User: The target is an isochorismatase-like domain-containing protein from bacteria: MWNNIKIENLLYLVIDMQDKFYPLIPSNVLKQARKNVLTTIQMFGDLKIPMIGTEHYVKGLGHTDNEICKIWKGDAFTDKVTFSCFKNLDFKDNLKKYGRKIVVVSGLETHICVLQTVIDLLSDNYHVIVLKDACVSSTKLKWENGLALMEKAGAYVMSTETLLFYLLQRVDRSEFKTLVKLLKDAQNF

The starting minibinder is: VEDPFDEIYRLIEQQDIAGIREFLRRNGERFPQAAFLALIALSKLESQRASGDAEDDDEAYLRALQ

Predicted starting complex, target first:
């Protein structure tokens, strides 16, 4: 799989980053994961990697985080009541139209909607990269369990920074300046 | 008259374990999505109370994330 981790093969999936759920996540953990999601959206936008996203039960949980919405480069978020995004027909159609074979995943909760989506993606012959520091659950134990299960199922689990540096490969790309700025800003939180 | 999602969000913000348990008893079958939030909140809040140090648990989680 590593040989196929290239900009032209990737699609970014953001799962259920709805701010009404945020009080259930430790605030320092959420702040870090949220910054990693925003960094990835910015970098993937600059690299022209397409992005899609979901919202779980908008009637009760409301819409996606406003800071994500401000910089979002994808289509409208798909409202779902299924835990797995892949069980929603509109999501499947939206996913398939891009023709990308590798799905990079962020969102919440790691052990529920993220896990079930990743399992379904792997079962439908997608490759999956899970950004561990851009996925969260309400507790560390749940987060660790979700990551371990996804890795055992065949997903690649890595940090946001690991993937971004792997894609850029060189310091003389214009996107590298953006990445350095975003990483430097994250250290001052 | 209060929306069950508004009620449960308020109880979670107040860290009102007893109120969340009562919410589950009254509303759990009628509002399963709000009941799910209540269950997540109880699991988190009761775990923090058992450890006696919620800040250290959250810091360990942050360090593991980083």
């Amino acid at each position: 799989m590593w040989n196929n981790i290239k900009i032209e093969n990737l699609l970014y999936l953001v799962i259920d980053m709805q701010d009404k759920f945020y009080p259930l996540i430790p605030s320092n953990v959420l702040k870090q994961a949220r910054k990693n999601v925003l960094t990835t959206i910015q970098m993937f936008g600059d690299l022209k990697i397409p992005m899609i996203g979901t919202e779980h039960y908008v009637k009760g949980l409301g819409h996606t985080d406003n800071e994500i919405c401000k910089i979002w480069k994808g289509d409208a978020f798909t409202d779902k009541v299924t835990f797995s995004c892949f069980k929603n027909l509109d999501f499947k159609d939206n996913l398939k139209k891009y023709g990308r074979k590798i799905v990079v995943v962020s969102g919440l909760e790691t052990h529920i909607c993220v896990l079930q989506t990743v399992i379904d993606l792997l079962s439908d012959n997608y490759h999956v990269i899970v950004l561990k520091d851009a996925c969260v659950s309400s507790t560390k134990l749940k987060w660790e369990n979700g990551l371990a299960l996804m890795e055992k199922a065949g997903a690649y689990v890595m940090s946001t920074e690991t993937l971004l540096f792997y894609l850029l490969q060189r310091v003389d790309r214009s996107e590298f300046k953006t990445l350095v700025k975003l990483l430097k800003d994250a250290q001052n939180f | 008259v209060e929306d069950p999602f508004d009620e449960i969000y308020r109880l979670i913000e107040q860290q009102d374990i007893a109120g969340i348990r009562e919410f589950l008893r009254r509303n759990g079958e009628r509002f399963p999505q709000a009941a799910f939030l209540a269950l997540i909140a109880l699991s988190k809040l009761e775990s923090q109370r058992a450890s006696g140090d919620a800040e250290d648990d959250d810091e360990a989680y942050l360090r593991a994330l980083q």

Where do they meet?

Advisor: Binder helices 1 and 3 cover the target around Phe21, Leu24 and Tyr57, while helix 4 lies along target Pro26, Val29, Lys140 and Trp143. All structures and binding changes here are computed predictions, not observations. Each variant builds on the best design so far, the template.

User: Binder Tyr9 touches target Lys20, while Asp58, Tyr61 and Leu62 line the target's Pro26 and Val29 region. Is Y9E/D58E/Y61F/L62I harmful or helpful?

Advisor: Harmful, the prediction says. No reliable pose emerges to show which substitution is responsible.

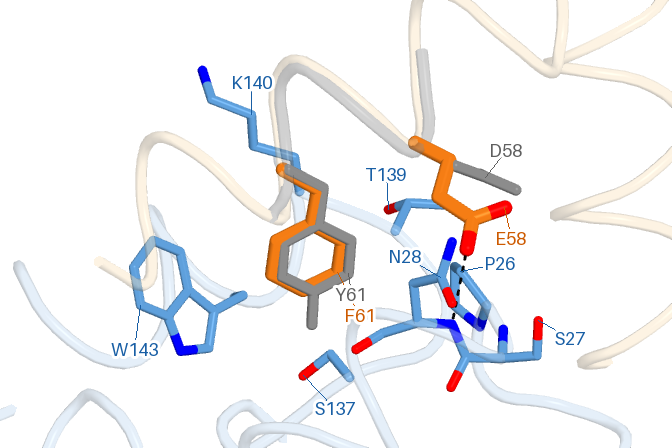
Y61F and D58E near target Pro26, Ser137 and Trp143, with old side chains gray, new ones orange and target residues blue. Throughout, dashed lines are the polar contacts of just the one model drawn; only those that persist from model to model count as bonds in the text.

User: Binder Ile12 touches target Leu24, Ala41 grazes it, and Asp58 meets target Pro26. Say what I12R/A41E/D58N does to the interaction.

Advisor: It loosens the modelled interaction. The binder's placement is too uncertain to suggest why.

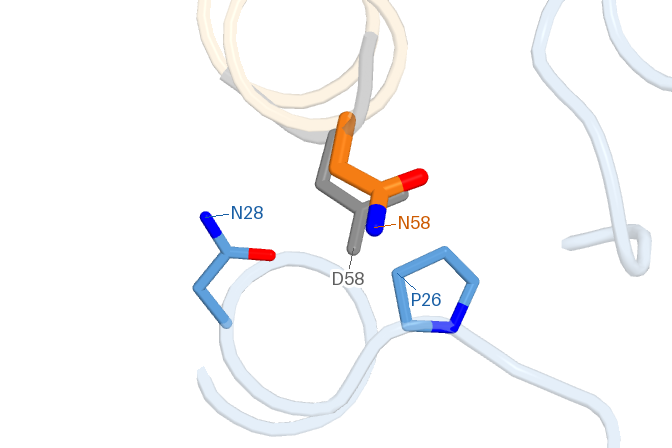
D58N beside target Pro26 and Asn28.

User: Binder Ile12, Leu37 and Ile40 together cover target Phe21, Leu24 and Leu61. Does I12N/L37M/I40M help or hurt?

Advisor: It is predicted to help, and becomes the template. Asn12 hydrogen-bonds to the target's Pro23 backbone, Met37 trades target Phe21 for Lys20 and Leu24, and Met40 adds target Ile25 and Glu109. Flexible methionines may fit this largely nonpolar patch better, though no substitution is isolated.

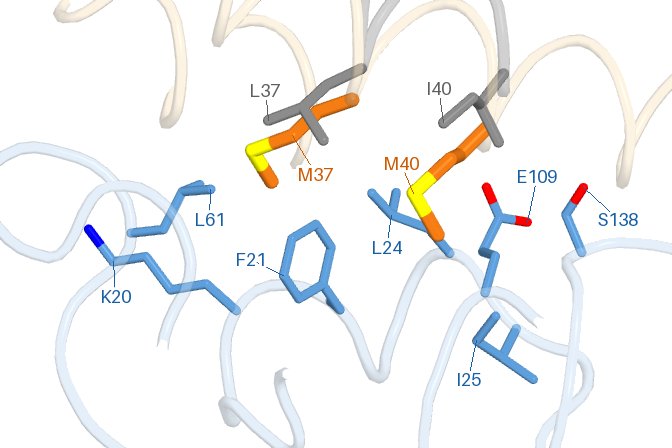
I40M and L37M among target Lys20, Phe21, Leu24 and Glu109.

User: Binder Gln33 touches target Tyr57, Met40 sits against Phe21, Glu59 skims Asn28, and Leu65 meets Trp143. Is Q33E/M40W/E59R/L65M a stronger or weaker binder than the template?

Advisor: Much weaker, by prediction. Glu33 and Trp40 hydrogen-bond to target His56 and Glu109 respectively, but binder Lys44 and Ser47 lose packing. The bulky tryptophan may displace helix 3.

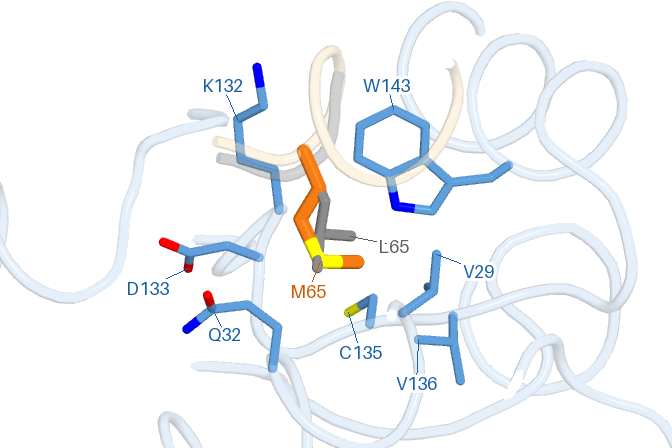
L65M near target Val29, Gln32 and Trp143.

User: Binder Phe5 touches target Tyr57, Gly60 and Leu61; Ala60 grazes target Lys140; Leu62 meets target Asn28, Val29 and Gln32. How does F5Y/A60Y/L62V change affinity?

Advisor: It is expected to lower it. Tyr5 loses target Tyr57, the shorter Val62 loses Gln32, and Tyr60 gains nothing, suggesting a net loss of packing.

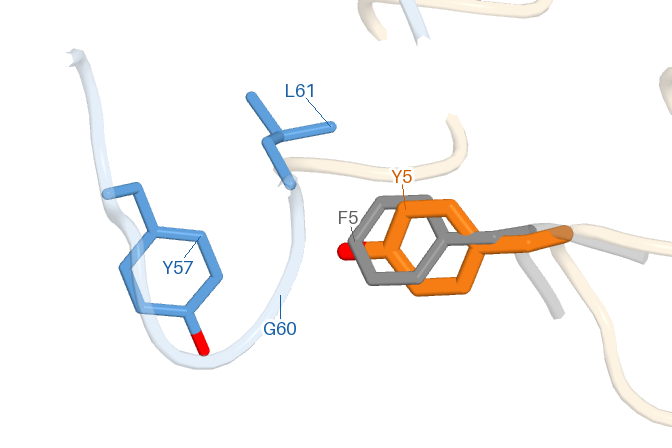
F5Y beside target Tyr57, Gly60 and Leu61.

User: Binder Tyr61 nestles among target Pro26, Val29, Thr139, Lys140 and Trp143, hydrogen-bonding to the Ser137 backbone. Does Y61K weaken or strengthen binding?

Advisor: It greatly weakens predicted binding, leaving no dependable pose. Lysine probably cannot fill the ring's space, and it brings positive charge near target Lys140.

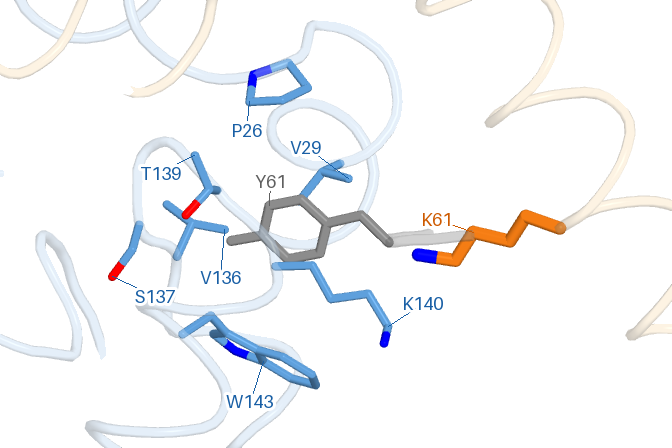
Y61K laid onto the earlier design's pose, among target Pro26, Val29, Lys140 and Trp143.

User: Binder Ala60 only brushes target Lys140. Is A60E harmful or helpful?

Advisor: Neither; it is predicted to be roughly neutral, so the template stays. Glu60 forms a salt bridge with Lys140, while binder Phe36 loses target Phe21. Surface ion pairs often gain little over contact with water, which may apply here.

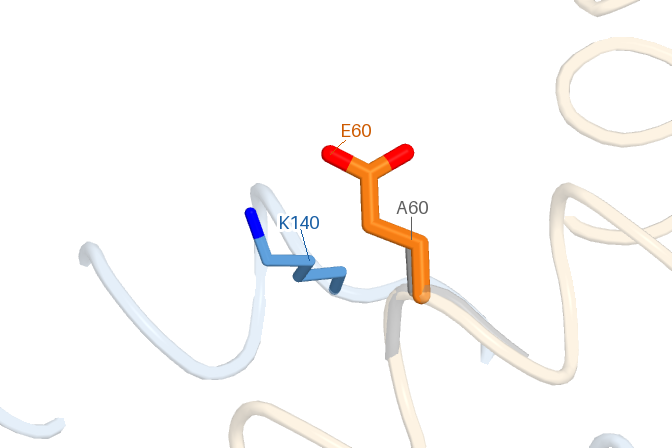
A60E beside target Lys140.

User: Binder Met40 covers target Phe21 and Leu24, Ala60 lies near Lys140, and Tyr61 and Leu65 share target Val29 and Trp143. Say what M40F/A60P/Y61I/L65Y does.

Advisor: It sharply loosens the predicted interaction, and the pose becomes uncertain. Proline may disrupt helix 4, and losing the ring at 61 is another plausible cause.

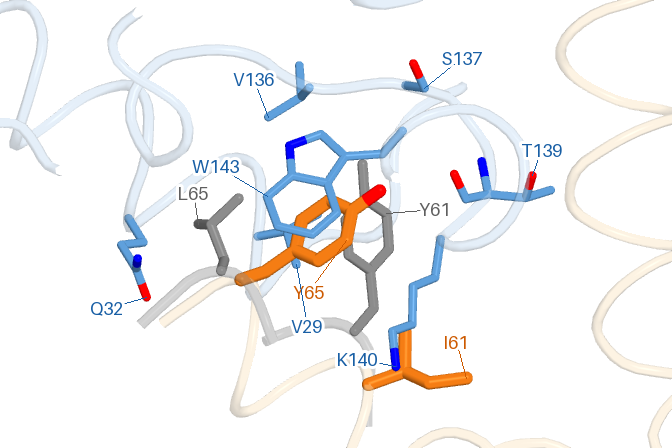
L65Y and Y61I near target Val29, Lys140 and Trp143.

User: Binder Lys44 hydrogen-bonds to the target's Pro23 backbone, while Leu62 and Leu65 both touch target Val29 and Gln32. Does K44F/L62I/L65V help or hurt?

Advisor: It hurts in the model. Ile62 keeps its partners, but Phe44 cannot make the hydrogen bond and Val65 reaches neither Val29 nor Gln32. These losses may outweigh gains elsewhere on helix 3.

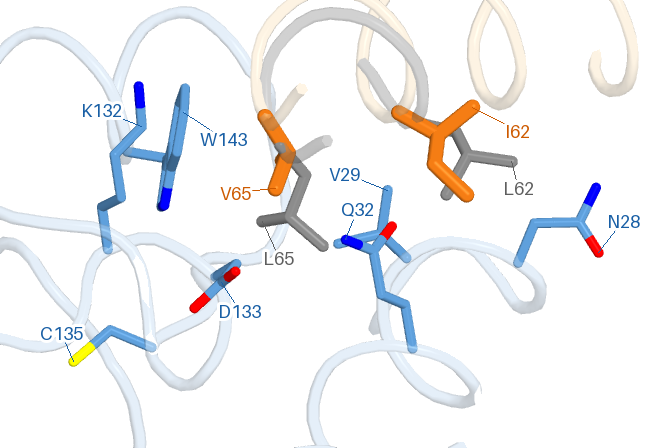
L65V and L62I near target Asn28, Val29, Gln32 and Trp143.

User: Binder Ser43 hydrogen-bonds to target Lys142. Is S43H a stronger or weaker binder?

Advisor: Neither; it is predicted about on par, and is not kept. His43 preserves the bond and adds packing against Lys142, apparently of little value.

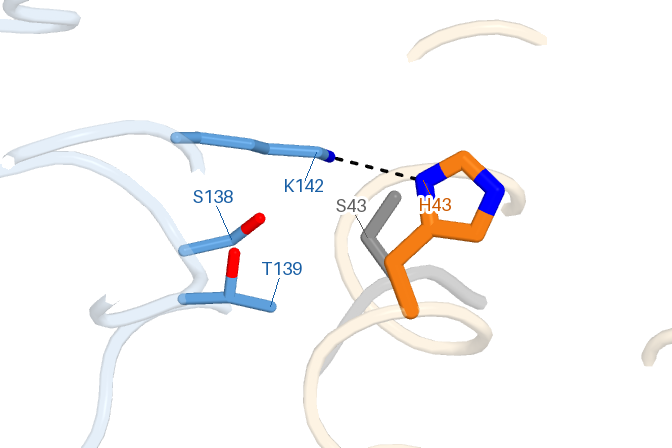
S43H near target Ser138, Thr139 and Lys142.

User: Binder Tyr9 touches target Lys20 and Pro23, hydrogen-bonding to the Lys20 backbone. How does Y9L change affinity?

Advisor: It raises predicted affinity, giving a new template. Leu9 keeps both partners without the hydrogen bond, and binder Asp6 gains a salt bridge with Lys20. The smaller side chain may make room for that pairing.

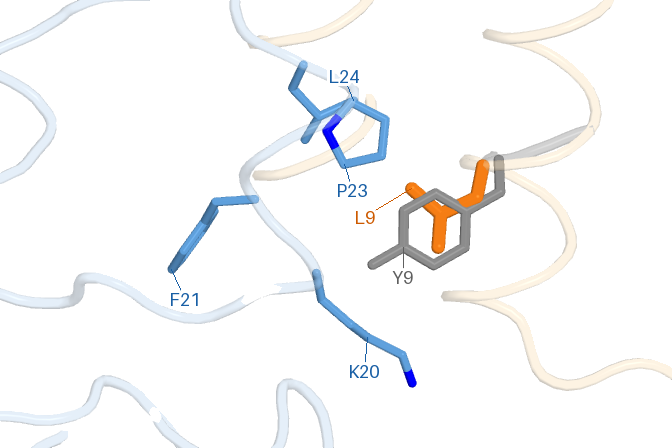
Y9L beside target Lys20 and Pro23.

User: Binder Tyr61 lies against target Trp143 and its neighbors, bonded to the Ser137 backbone. Does Y61F weaken or strengthen binding?

Advisor: Neither; computed binding is steady, and tyrosine stays. Phe61 loses the hydrogen bond but retains the packing, so the ring seems to matter more than the hydroxyl.

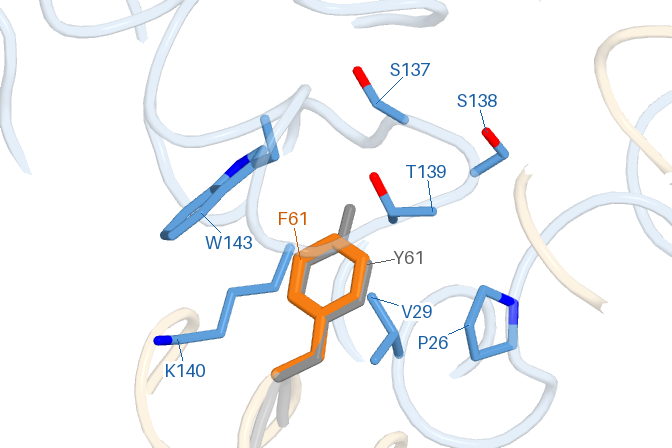
Y61F among target Pro26, Ser137 and Trp143.

User: Binder Gln33 now hydrogen-bonds to target His56, Ala60 skims Lys140, and Leu65 touches target residues including Ala33 and Trp143. Is Q33N/A60E/L65M harmful or helpful?

Advisor: Helpful, by prediction, and all three carry forward. Asn33 keeps the bond, Glu60 hardly reaches Lys140, and Met65 loses Ala33, which explains little. The gain may be indirect: binder Lys44 adds target Leu24, and the binder's Asp58 backbone bonds to target Asn28.

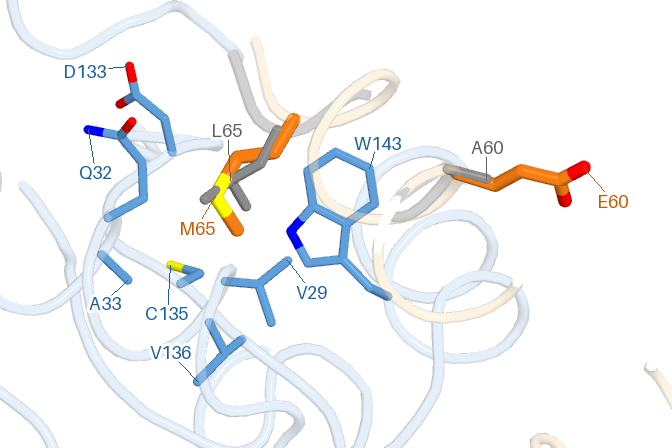
L65M and A60E, with target Val29, Gln32 and Trp143.

User: Binder Tyr61, Ala64 and Met65 all touch target Trp143. Say what Y61F/A64E/M65S does to the interaction.

Advisor: It loosens the computed interaction. Glu64 sits near the like-charged target Glu144, and Ser65 bonds to target Gln32 but loses Val29 and Asp133. Since Y61F alone is about neutral, repulsion and lost packing are likelier causes.

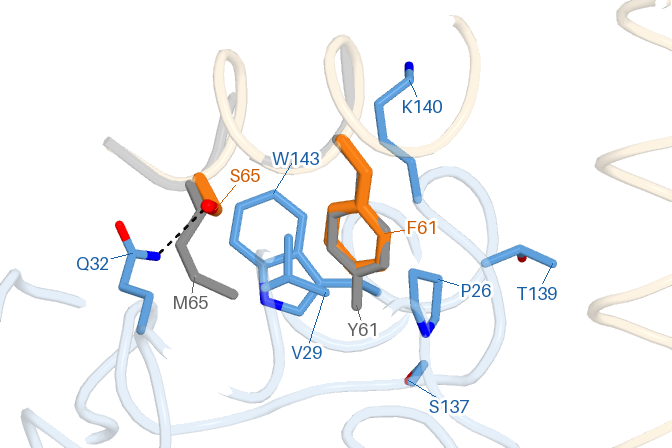
Y61F and M65S near target Val29, Gln32 and Trp143.

User: Binder Gln15 and Glu22 lack lasting target contacts, Asn33 bonds to target His56, and Met65 meets Trp143. Does Q15H/E22R/N33M/M65L help or hurt?

Advisor: It is predicted to hurt. Leu65 keeps methionine's partners, but Met33 loses the hydrogen bond and binder Phe36 loses target His56 and Phe83, suggesting a poorer seat for helix 3.

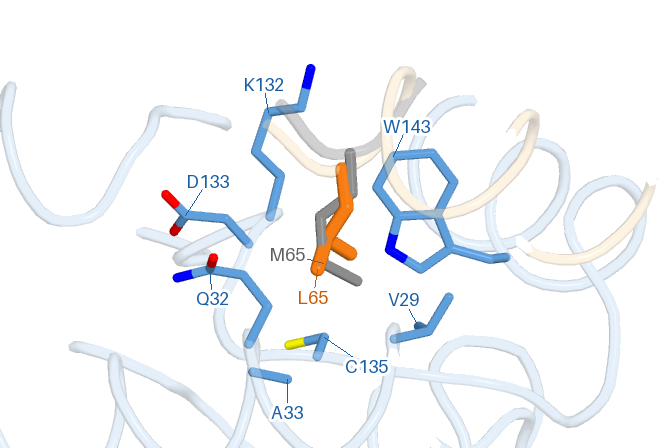
M65L near target Val29, Ala33 and Trp143.

User: Binder Phe36 touches target Phe21, His56, Phe83 and Ile112, while binder Arg26, Gln48 and Asp57 have no consistent partner. Is R26E/F36L/Q48E/D57Y stronger or weaker than the template?

Advisor: Stronger in the prediction, and it becomes the template. Leu36 keeps only Phe83, and both glutamates remain unengaged. The binder's new Tyr57 lies against target Pro26 and Thr139 and bonds to the Lys140 backbone, while binder Asp58 gains bonds to the target's Ser27 and Asn28 backbone. This grip may explain the gain, though the substitutions cannot be separated.

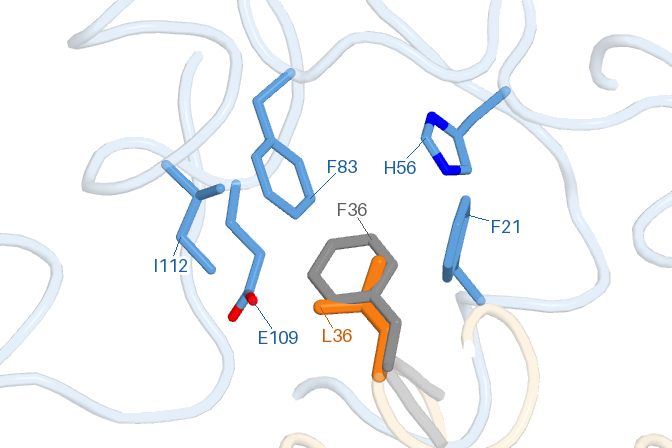
F36L among target Phe21, His56, Phe83 and Ile112.

User: Binder Asn33 bonds to target His56, Glu60 rests against Lys140, and Met65 touches target Gln32, Asp133 and Trp143. How does N33Q/E60L/M65L change affinity?

Advisor: Predicted affinity falls steeply. Gln33 and Leu65 keep the same partners, Leu60 scarcely reaches Lys140, and binder Asp58 loses its bond to target Ser27. These modest changes do not explain so large a drop.

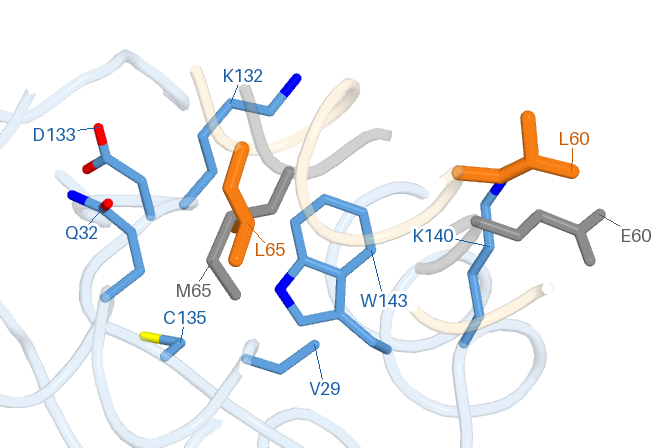
M65L and E60L near target Gln32, Lys140 and Trp143.

User: Which design is best overall?

Advisor: The one carrying Y9L/I12N/R26E/Q33N/F36L/L37M/I40M/Q48E/D57Y/A60E/L65M, predicted to bind far better than the start, with a confidently modelled interface: VEDPFDEILRLNEQQDIAGIREFLRENGERFPNAALMALMALSKLESERASGDAEDYDEEYLRAMQ

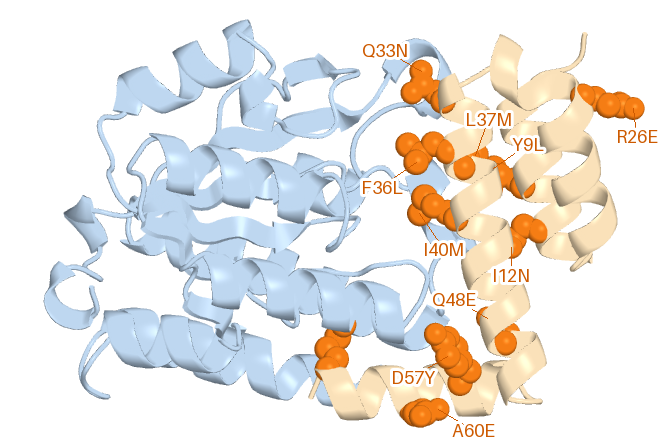
The final complex, with the target pale blue, the binder pale orange and side chains that differ from the start as orange spheres.

User: What does this target want from a binder?

Advisor: The predictions favor an aromatic ring, tyrosine or phenylalanine, at binder position 61 between target Pro26 and Trp143, and leucine over tyrosine at 9, beside target Lys20. Single substitutions support both.

Other preferences come from grouped substitutions and are less certain: binder methionines at 37 and 40 over target Leu24, hydrogen-bonding asparagines at 12 and 33, tyrosine at 57 next to a backbone-binding Asp58, and a long nonpolar side chain such as methionine at 65, against target Trp143.

Extra contacts at binder 43 or 60 bring little on their own. The predictions disfavor lysine at 61 most clearly and, more tentatively, aromatic bulk at 40, proline within helix 4, short side chains at 65, and negative charge at 64 near target Glu144.